# Reshaping a minibinder against a Pseudomonas ricin B lectin domain-containing protein

Our target was a ricin B lectin domain-containing protein from Pseudomonas, or possibly one domain of it: MRAMLSHSYDRSFIACIKCITPGFEGYLDCAKLVTRNGSPVRVADDWLILSSFESEQPHMFWFRCLFDASIGRPYYDIQSWSRRTGRDFQSKNRHLDINGNGYAGLYPQAPGKEQLWKFMTVQEDGSWASMTSIVEAGQQVEGRIRTRSNLELQAAGRDTVGDRWFAYACTGGGVALDLCLEVLHIGEELMDDH

We began with this 85-residue minibinder: MSEALQKLYEKIKSKILDQYNQGTKNAKFGGDPDFDPDEAFELLMERFYSFFEEEYKKLGYSSKEEFDKLYEKVRNDVLKEIKAQ

Predicted structure:
Amino acid sequence: MRAMLSHSYDRSFIACIKCITPGFEGYLDCAKLVTRNGSPVRVADDWLILSSFESEQPHMFWFRCLFDASIGRPYYDIQSWSRRTGRDFQSKNRHLDINGNGYAGLYPQAPGKEQLWKFMTVQEDGSWASMTSIVEAGQQVEGRIRTRSNLELQAAGRDTVGDRWFAYACTGGGVALDLCLEVLHIGEELMDDH
Amino acid sequence: MSEALQKLYEKIKSKILDQYNQGTKNAKFGGDPDFDPDEAFELLMERFYSFFEEEYKKLGYSSKEEFDKLYEKVRNDVLKEIKAQ
């Protein structure tokens, strides 16, 4: 039977994505770090990075759930999300995907079903499995982000900018990322903040 | 087959095998009971089709039919290697 994926409001959420891998603590961000007047400055960009830069509000991602009810498995179209006026949505949603070289970025076109993501959590027996539980606002959930083909989000390279550093997010040849989702909102709209 | 197309063939095959082996390794050592390696292979072939069709065009070729033959050859050869393991 062909898998049928349908949007699930209750399983969708908005979260900051913190990395808790020792030595790589920081947040995933849609940015680059540059030097200005001798200090590191965050500038919005379409590359996904792991960054040690400290912001008052880390970048928020919308985990829009596309649920396969036949096997009880959630998949995610992960998007850059920000709060904006809901009636003025001329901006395009930007979607997490990998390029031909395995680097992660944000793209204006939604990925096909083959390019969706899953969030893996550790089970009681120590194995990894797709998260099937429904999260709540305020919850923190530890795990890893993988593609449907089980490639794992990692960090490659590390550049310093002043007393801060960043690494590029990728799906091969990097350091594995142990992540903590800091859930802010459940469901939420398809709109992005301008 | 031209040298350029032979290099493209090797590049596609290497990319798909590397990605497949990495996903399988993650499932084996990470214990992923929901992982289906046959599905994963098909997803990888679908994901990279457009990337490598673009590479084919950059080499100066334009025949979708001939690219599809090349891609199908990669698919069959990679499946043989996977099953030999």
């Amino acid at each position: 039977m062909r898998a049928m994926l349908s949007h699930s409001y209750d399983r969708s959420f908005i979260a900051c994505i913190k990395c808790i891998t020792p030595g790589f603590e920081g947040y995933l961000d849609c940015a680059k770090l540059v030097t200005r007047n001798g200090s590191p400055v965050r500038v919005a960009d379409d590359w996904l990075i792991l960054s040690s830069f400290e912001s008052e509000q880390p970048h928020m991602f919308w985990f829009r759930c596309l649920f396969d009810a036949s096997i009880g498995r959630p998949y995610y179209d992960i998007q850059s999300w920000s709060r904006r006026t809901g009636r003025d949505f001329q901006s395009k949603n930007r979607h997490l995907d990998i390029n031909g070289n395995g680097y992660a970025g944000l793209y204006p076109q939604a990925p096909g079903k083959e390019q969706l993501w899953k969030f893996m959590t550790v089970q009681e027996d120590g194995s990894w499995a797709s998260m099937t539980s429904i999260v709540e606002a305020g919850q923190q959930v530890e795990g890893r982000i993988r593609t449907r083909s089980n490639l794992e989000l990692q960090a490659a390279g590390r550049d310093t900018v002043g007393d801060r550093w960043f690494a590029y997010a990728c799906t091969g040849g990097g350091v594995a990322l142990d992540l903590c989702l800091e859930v802010l909102h459940i469901g939420e709209e398809l709109m992005d903040d301008h | 087959m031209s040298e350029a197309l032979q290099k493209l063939y090797e590049k596609i095959k290497s990319k798909i095998l590397d990605q497949y082996n990495q996903g399988t390794k993650n499932a084996k050592f990470g214990g992923d009971p929901d992982f289906d390696p046959d599905e994963a292979f098909e997803l990888l072939m679908e994901r990279f089709y457009s990337f490598f069709e673009e590479e084919y065009k950059k080499l100066g070729y334009s025949s979708k039919e001939e690219f599809d033959k090349l891609y199908e050859k990669v698919r069959n050869d990679v499946l043989k290697e996977i099953k030999a393991q």

The site consisted largely of loops. The binder's first helix lay against target Asn150, Leu151 and Trp128, and its connecting loop reached target Lys118. Its second helix covered target Gly100 and Ser149, with salt bridges to target Arg148 and Asp97.

All structures and outcomes here were computed, and none was measured. Each step made replacements in the parent, the best binder up to that point.

## Phenylalanine in place of Gly30, tyrosine in place of Phe51

These aromatic replacements were predicted to destabilize the complex. In the parent, Gly30 shared a backbone hydrogen bond with target Trp128, and Phe51 rested on target Gly100. The variant could not be placed reliably, so its contacts offered no explanation.

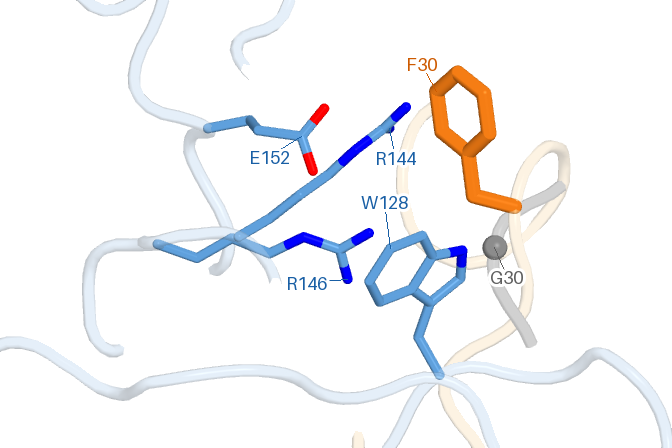
Phenylalanine in place of Gly30 is shown near target Trp128 and Arg146, with the old residue gray, the new one orange and target residues blue. These views use one predicted model apiece and draw its polar contacts as dashes; the text follows the consensus of the predictions, so the two can differ.

## Glutamate in place of Asn26, threonine in place of Phe48

This pair left predicted affinity about the same, and the parent stayed. Glu26 traded a hydrogen bond to the backbone of target Asn150 for a salt bridge with target Arg146, but sat near the target's like-charged Glu152. Thr48 lost the phenylalanine's contact with target Gly100. Gains and costs may have cancelled.

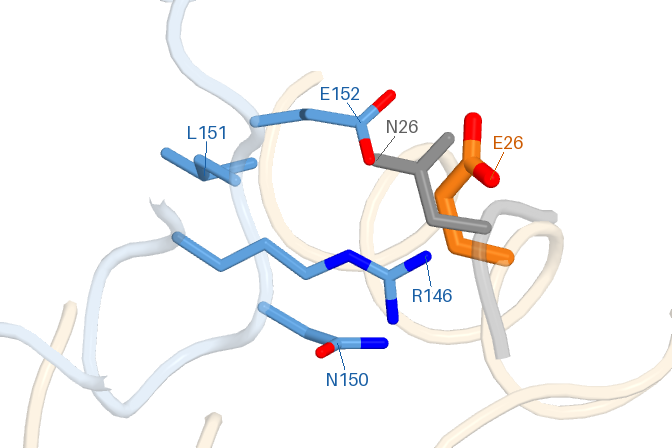
Glutamate in place of Asn26 is shown with target Arg146, Asn150 and Glu152.

## Phenylalanine in place of Glu39, alanine in place of Arg47

Here we saw a large predicted loss. Glu39 had paired with target Arg148, while Arg47 had paired with target Asp97 and lain against Ile98 and Gln115. Neither new side chain could form a salt bridge, which may explain why no dependable binding arrangement emerged.

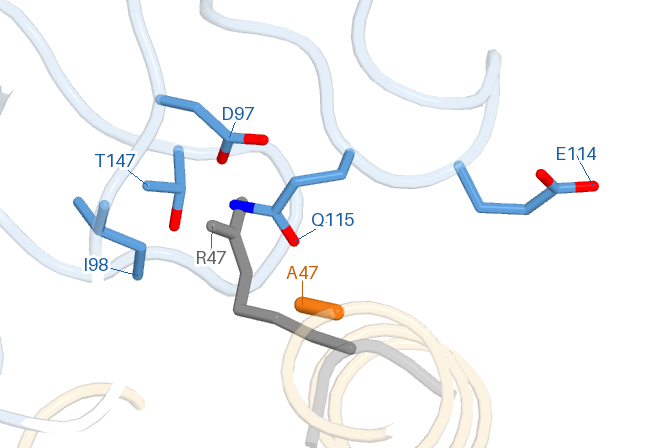
Alanine in place of Arg47 is shown with target Asp97, Ile98 and Gln115.

## Serine in place of Gly23, threonine in place of Glu46

The modelled interface improved, and this design became the parent. Where glycine had only grazed the target loop, Ser23 hydrogen-bonded to the backbone of target Ser149 and, through its own backbone, to target Asn150. Thr46 still touched target Glu114 but no longer set a negative charge beside it. Either replacement could have been responsible.

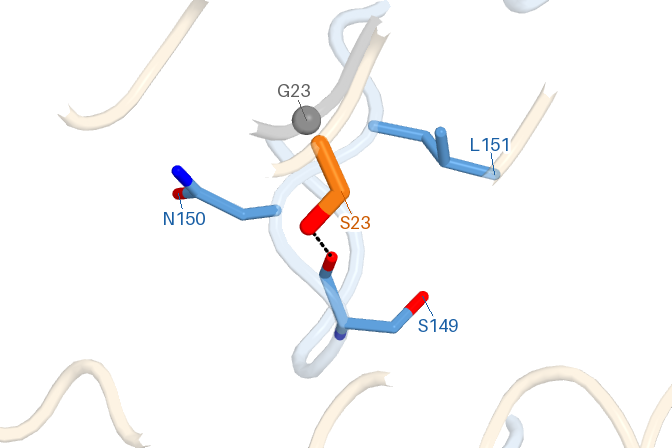
Serine in place of Gly23 is shown with target Ser149, Asn150 and Leu151.

## Glycine in place of Ser23, phenylalanine in place of Gly30

This combination was expected to reduce affinity sharply. The serine's hydrogen bond to target Ser149 disappeared. Phe30 lay against target Trp128 and bonded to its backbone, but binder Gly31 lost its own bond there, so the new contact came at a price.

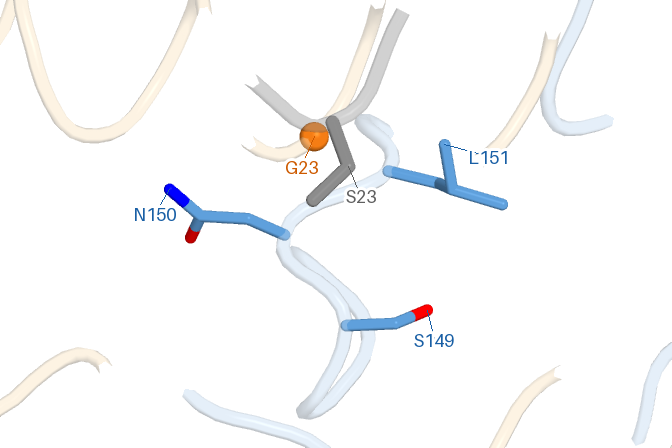
Glycine in place of Ser23 is shown beside target Ser149 and Asn150.

## Phenylalanine in place of Gly30, tyrosine in place of Phe51, with Ser23 present

On the newer parent, this pair was computed to be unfavorable. Phe30 again took over binder Gly31's backbone bond to target Trp128, while Tyr51 covered target Gly100 as phenylalanine had. Binder Arg47 also lost a hydrogen bond to the backbone of target Glu114.

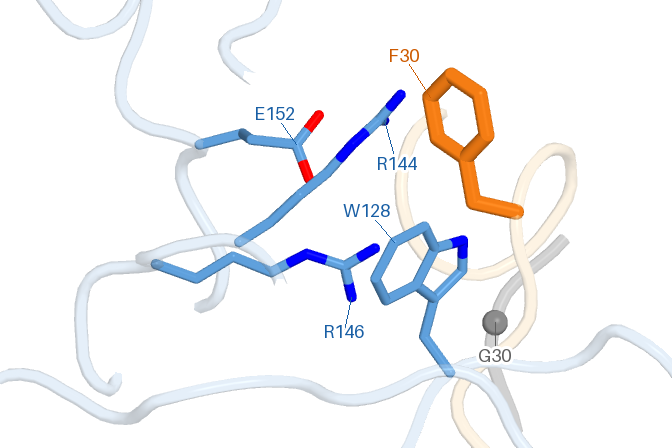
Phenylalanine in place of Gly30 is shown among target Trp128, Arg144, Arg146 and Glu152.

## Phenylalanine in place of Gly30 alone

By itself, this replacement brought a large predicted loss. Glycine had only brushed target Trp128, and the variant had no trustworthy placement. The ring therefore seemed a liability in its own right, though the contacts did not explain why it fared less badly alongside Tyr51.

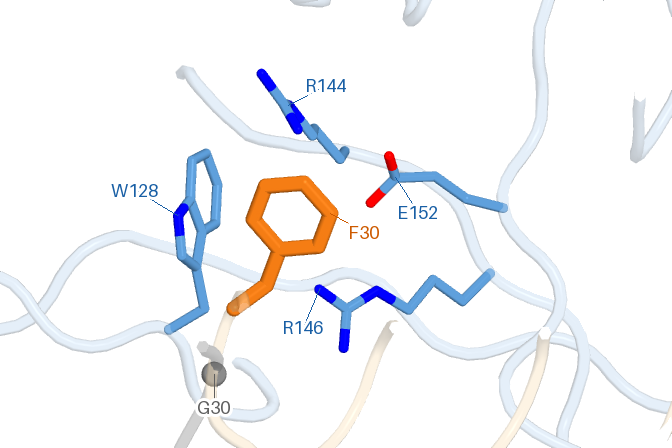
Phenylalanine in place of Gly30 is shown near target Trp128 and Arg146.

## Leucine in place of Glu39

With leucine here, the modelled interface deteriorated. Glutamate had formed a salt bridge with target Arg148, which leucine hardly reached. Because this step changed nothing else, it suggested that the negative charge was useful.

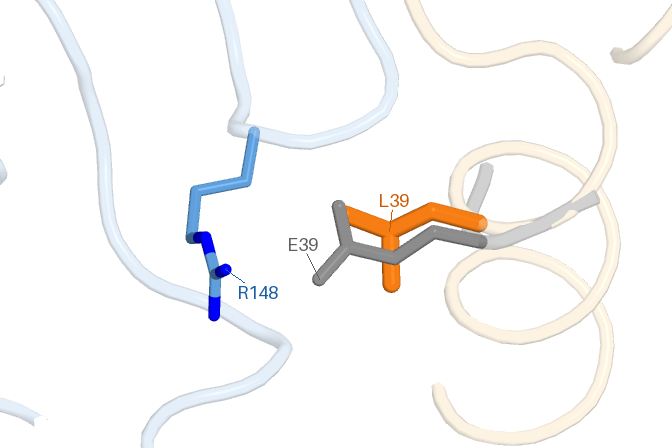
Leucine in place of Glu39 is shown with target Arg148.

## Glycine in place of Ser23, leucine in place of Ala40

Together these were predicted to destabilize the complex severely. Both old residues had met target Ser149, the serine through a hydrogen bond and the alanine through packing. The variant's position on the target was uncertain, and this step could not separate the two effects.

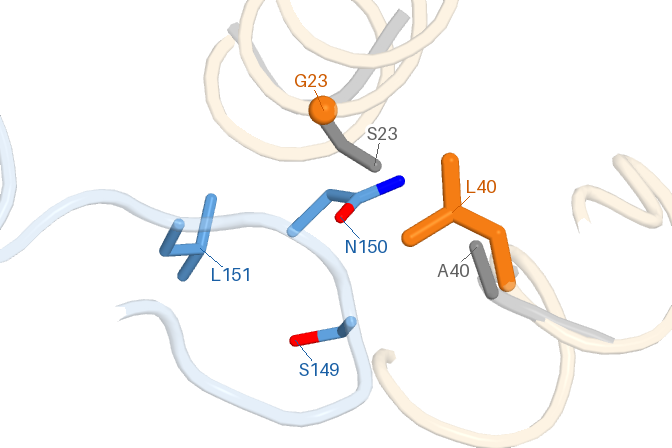
Glycine in place of Ser23 and leucine in place of Ala40 are shown with target Ser149, Asn150 and Leu151.

## Asparagine in place of Leu43, leucine in place of Phe51

The outcome was computed to be strongly unfavorable. Leu43 had nestled against target Glu114, Arg148 and Ser149, and Phe51 against target Gly100. No reliable complex emerged. A polar amide and a smaller, nonaromatic side chain may have covered those surfaces poorly.

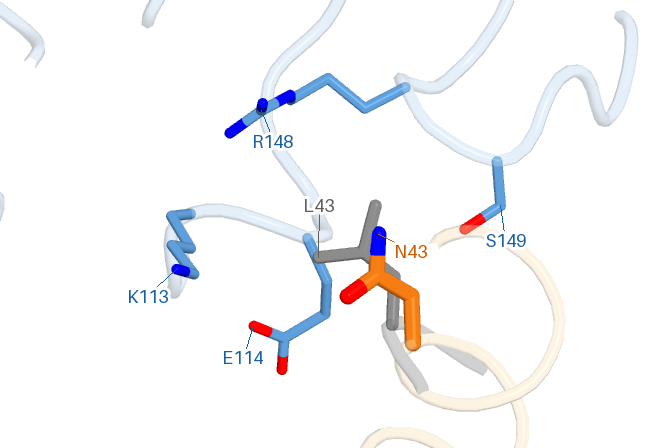
Asparagine in place of Leu43 is shown with target Glu114, Arg148 and Ser149.

## Lysine in place of Phe29, isoleucine in place of Leu44

A predicted loss followed. Phe29 had skimmed target Trp128, whereas Lys29 put a positive charge near target Arg144. Ile44 kept leucine's contact with target Ser149 but not with Leu151. Hydrogen bonds from binder Ser23, Gly31 and Arg47 also vanished, so repulsion or altered packing may have unsettled the wider interface.

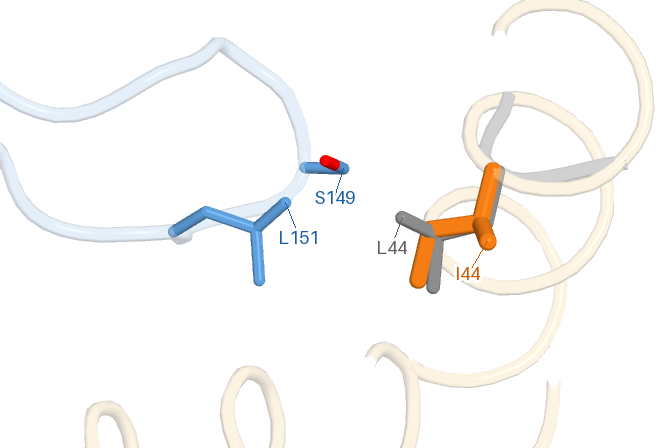
Isoleucine in place of Leu44 is shown with target Ser149 and Leu151.

## Glycine in place of Ser23, aspartate in place of Gly30

This step was expected to enhance affinity, and both replacements passed into the new parent. Asp30 lay against target Trp128 and formed a salt bridge with target Arg146. Gly23 kept the backbone bond to target Asn150 while giving up the bond to Ser149.

Recall the design with Gly23 and Phe30, which differed from this one only at position 30. Aspartate did far better there, plausibly because a short acid could both touch the tryptophan and complement the arginine.

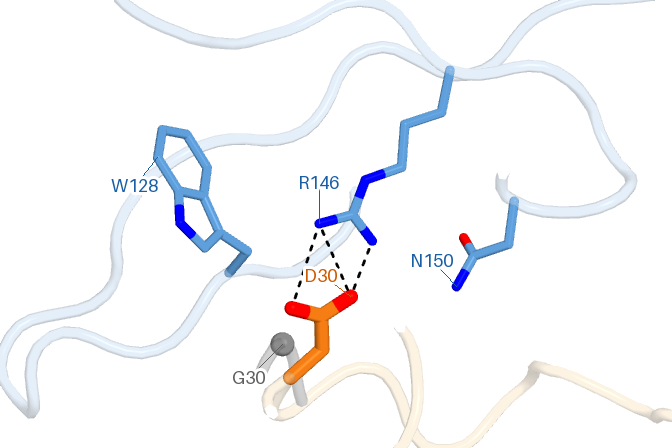
Aspartate in place of Gly30 is shown with target Trp128, Arg146 and Asn150.

## Threonine in place of Leu44, arginine in place of Thr46

The modelled interface deteriorated markedly. The shorter Thr44 nearly lost touch with target Ser149. Arg46 rested against target Glu114, as threonine had, without forming the salt bridge we might have expected. Lost packing apparently went uncompensated.

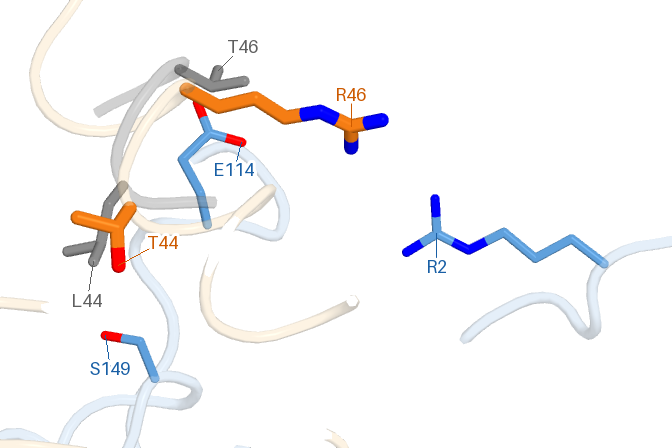
Arginine in place of Thr46 and threonine in place of Leu44 are shown with target Arg2, Glu114 and Ser149.

## Tyrosine in place of Phe51 alone

Adding just this hydroxyl was predicted to destabilize the complex. Both rings lay on target Gly100, and binder Arg47 even gained contact with target Gln115. The contacts did not account for the result.

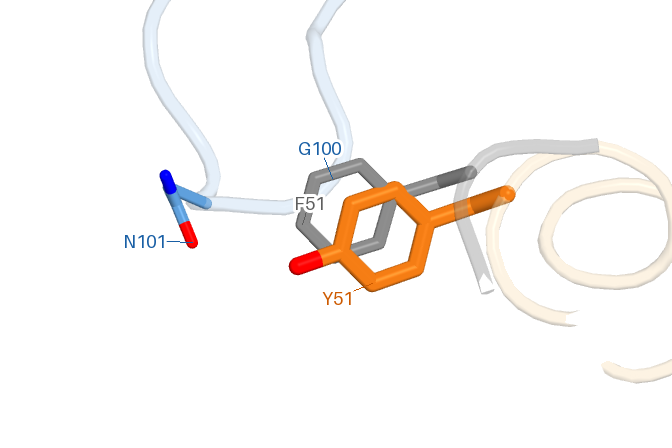
Tyrosine in place of Phe51 is shown with target Gly100 and Asn101.

## Arginine in place of Gly23

Arginine produced a large predicted loss. The glycine's backbone had been close enough to hydrogen-bond with target Asn150, and the variant found no convincing fit. A spot that accepted glycine and serine probably lacked room for such a long, charged side chain.

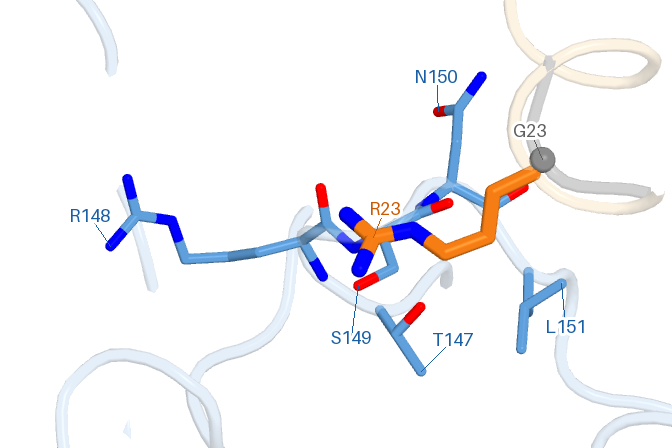
Arginine in place of Gly23 is overlaid on the parent's pose, near target Arg148, Ser149 and Asn150.

## Leucine in place of Ala40 alone

This replacement was computed to be favorable and was kept. Leu40 retained alanine's contact with target Ser149 and extended to Leu151, and the binder shifted. Its Gln22 gained packing against target Leu151 and hydrogen bonds to target Gln154 and the Glu152 backbone, while its Gly23, Asp34 and Phe35 gave up earlier contacts.

The earlier Leu40 design had differed only in having glycine at position 30. The leucine's benefit therefore seemed to depend on Asp30, perhaps because that anchor held the first helix as the binder moved.

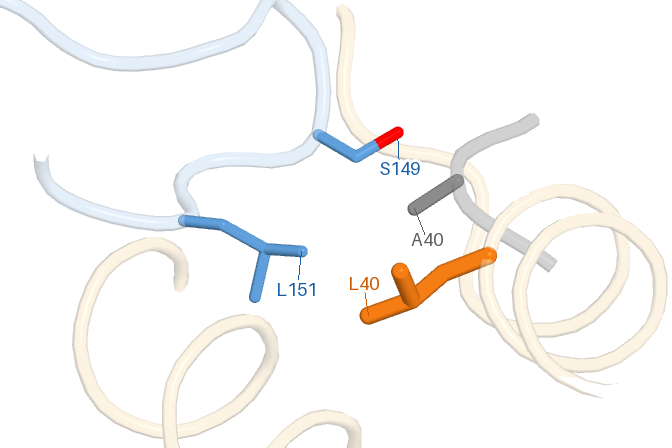
Leucine in place of Ala40 is shown with target Ser149 and Leu151.

## Aspartate in place of Gly30, leucine in place of Ala40, threonine in place of Glu46

These replacements made up the best design, a large predicted gain over the start: MSEALQKLYEKIKSKILDQYNQGTKNAKFDGDPDFDPDELFELLMTRFYSFFEEEYKKLGYSSKEEFDKLYEKVRNDVLKEIKAQ

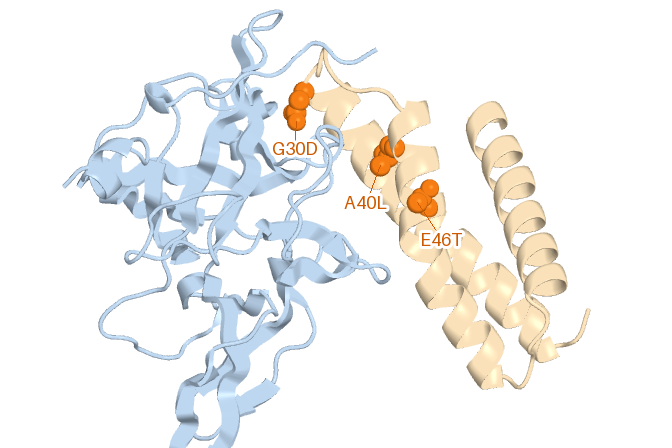
The whole complex is shown with the target pale blue, the binder pale orange and the changed side chains, Asp30, Leu40 and Thr46, as orange spheres.

So what did this target want? On the binder's first helix, the predictions favored a short acid at position 30, beside target Trp128 and Arg146, and a small residue at 23. In the confidently modelled final interface, binder Gln22 and Asn26 supplied hydrogen bonds around target Asn150 to Gln154. The binder's loop acids, Asp32 and Asp34, met basic target residues, though neither was ever varied.

On the second helix, the predictions favored an acid at 39, whose partner ended up as target Arg2, and leucine at 40 when Asp30 was present. They preferred phenylalanine to tyrosine at 51, over target Gly100. Leucines at 43 and 44, threonine at 46 and arginine at 47 had support only from paired replacements.

The predictions argued against phenylalanine at 30, arginine at 23 and hydrophobic residues at 39, and more tentatively against lysine at 29 and polar residues at 43 or 44.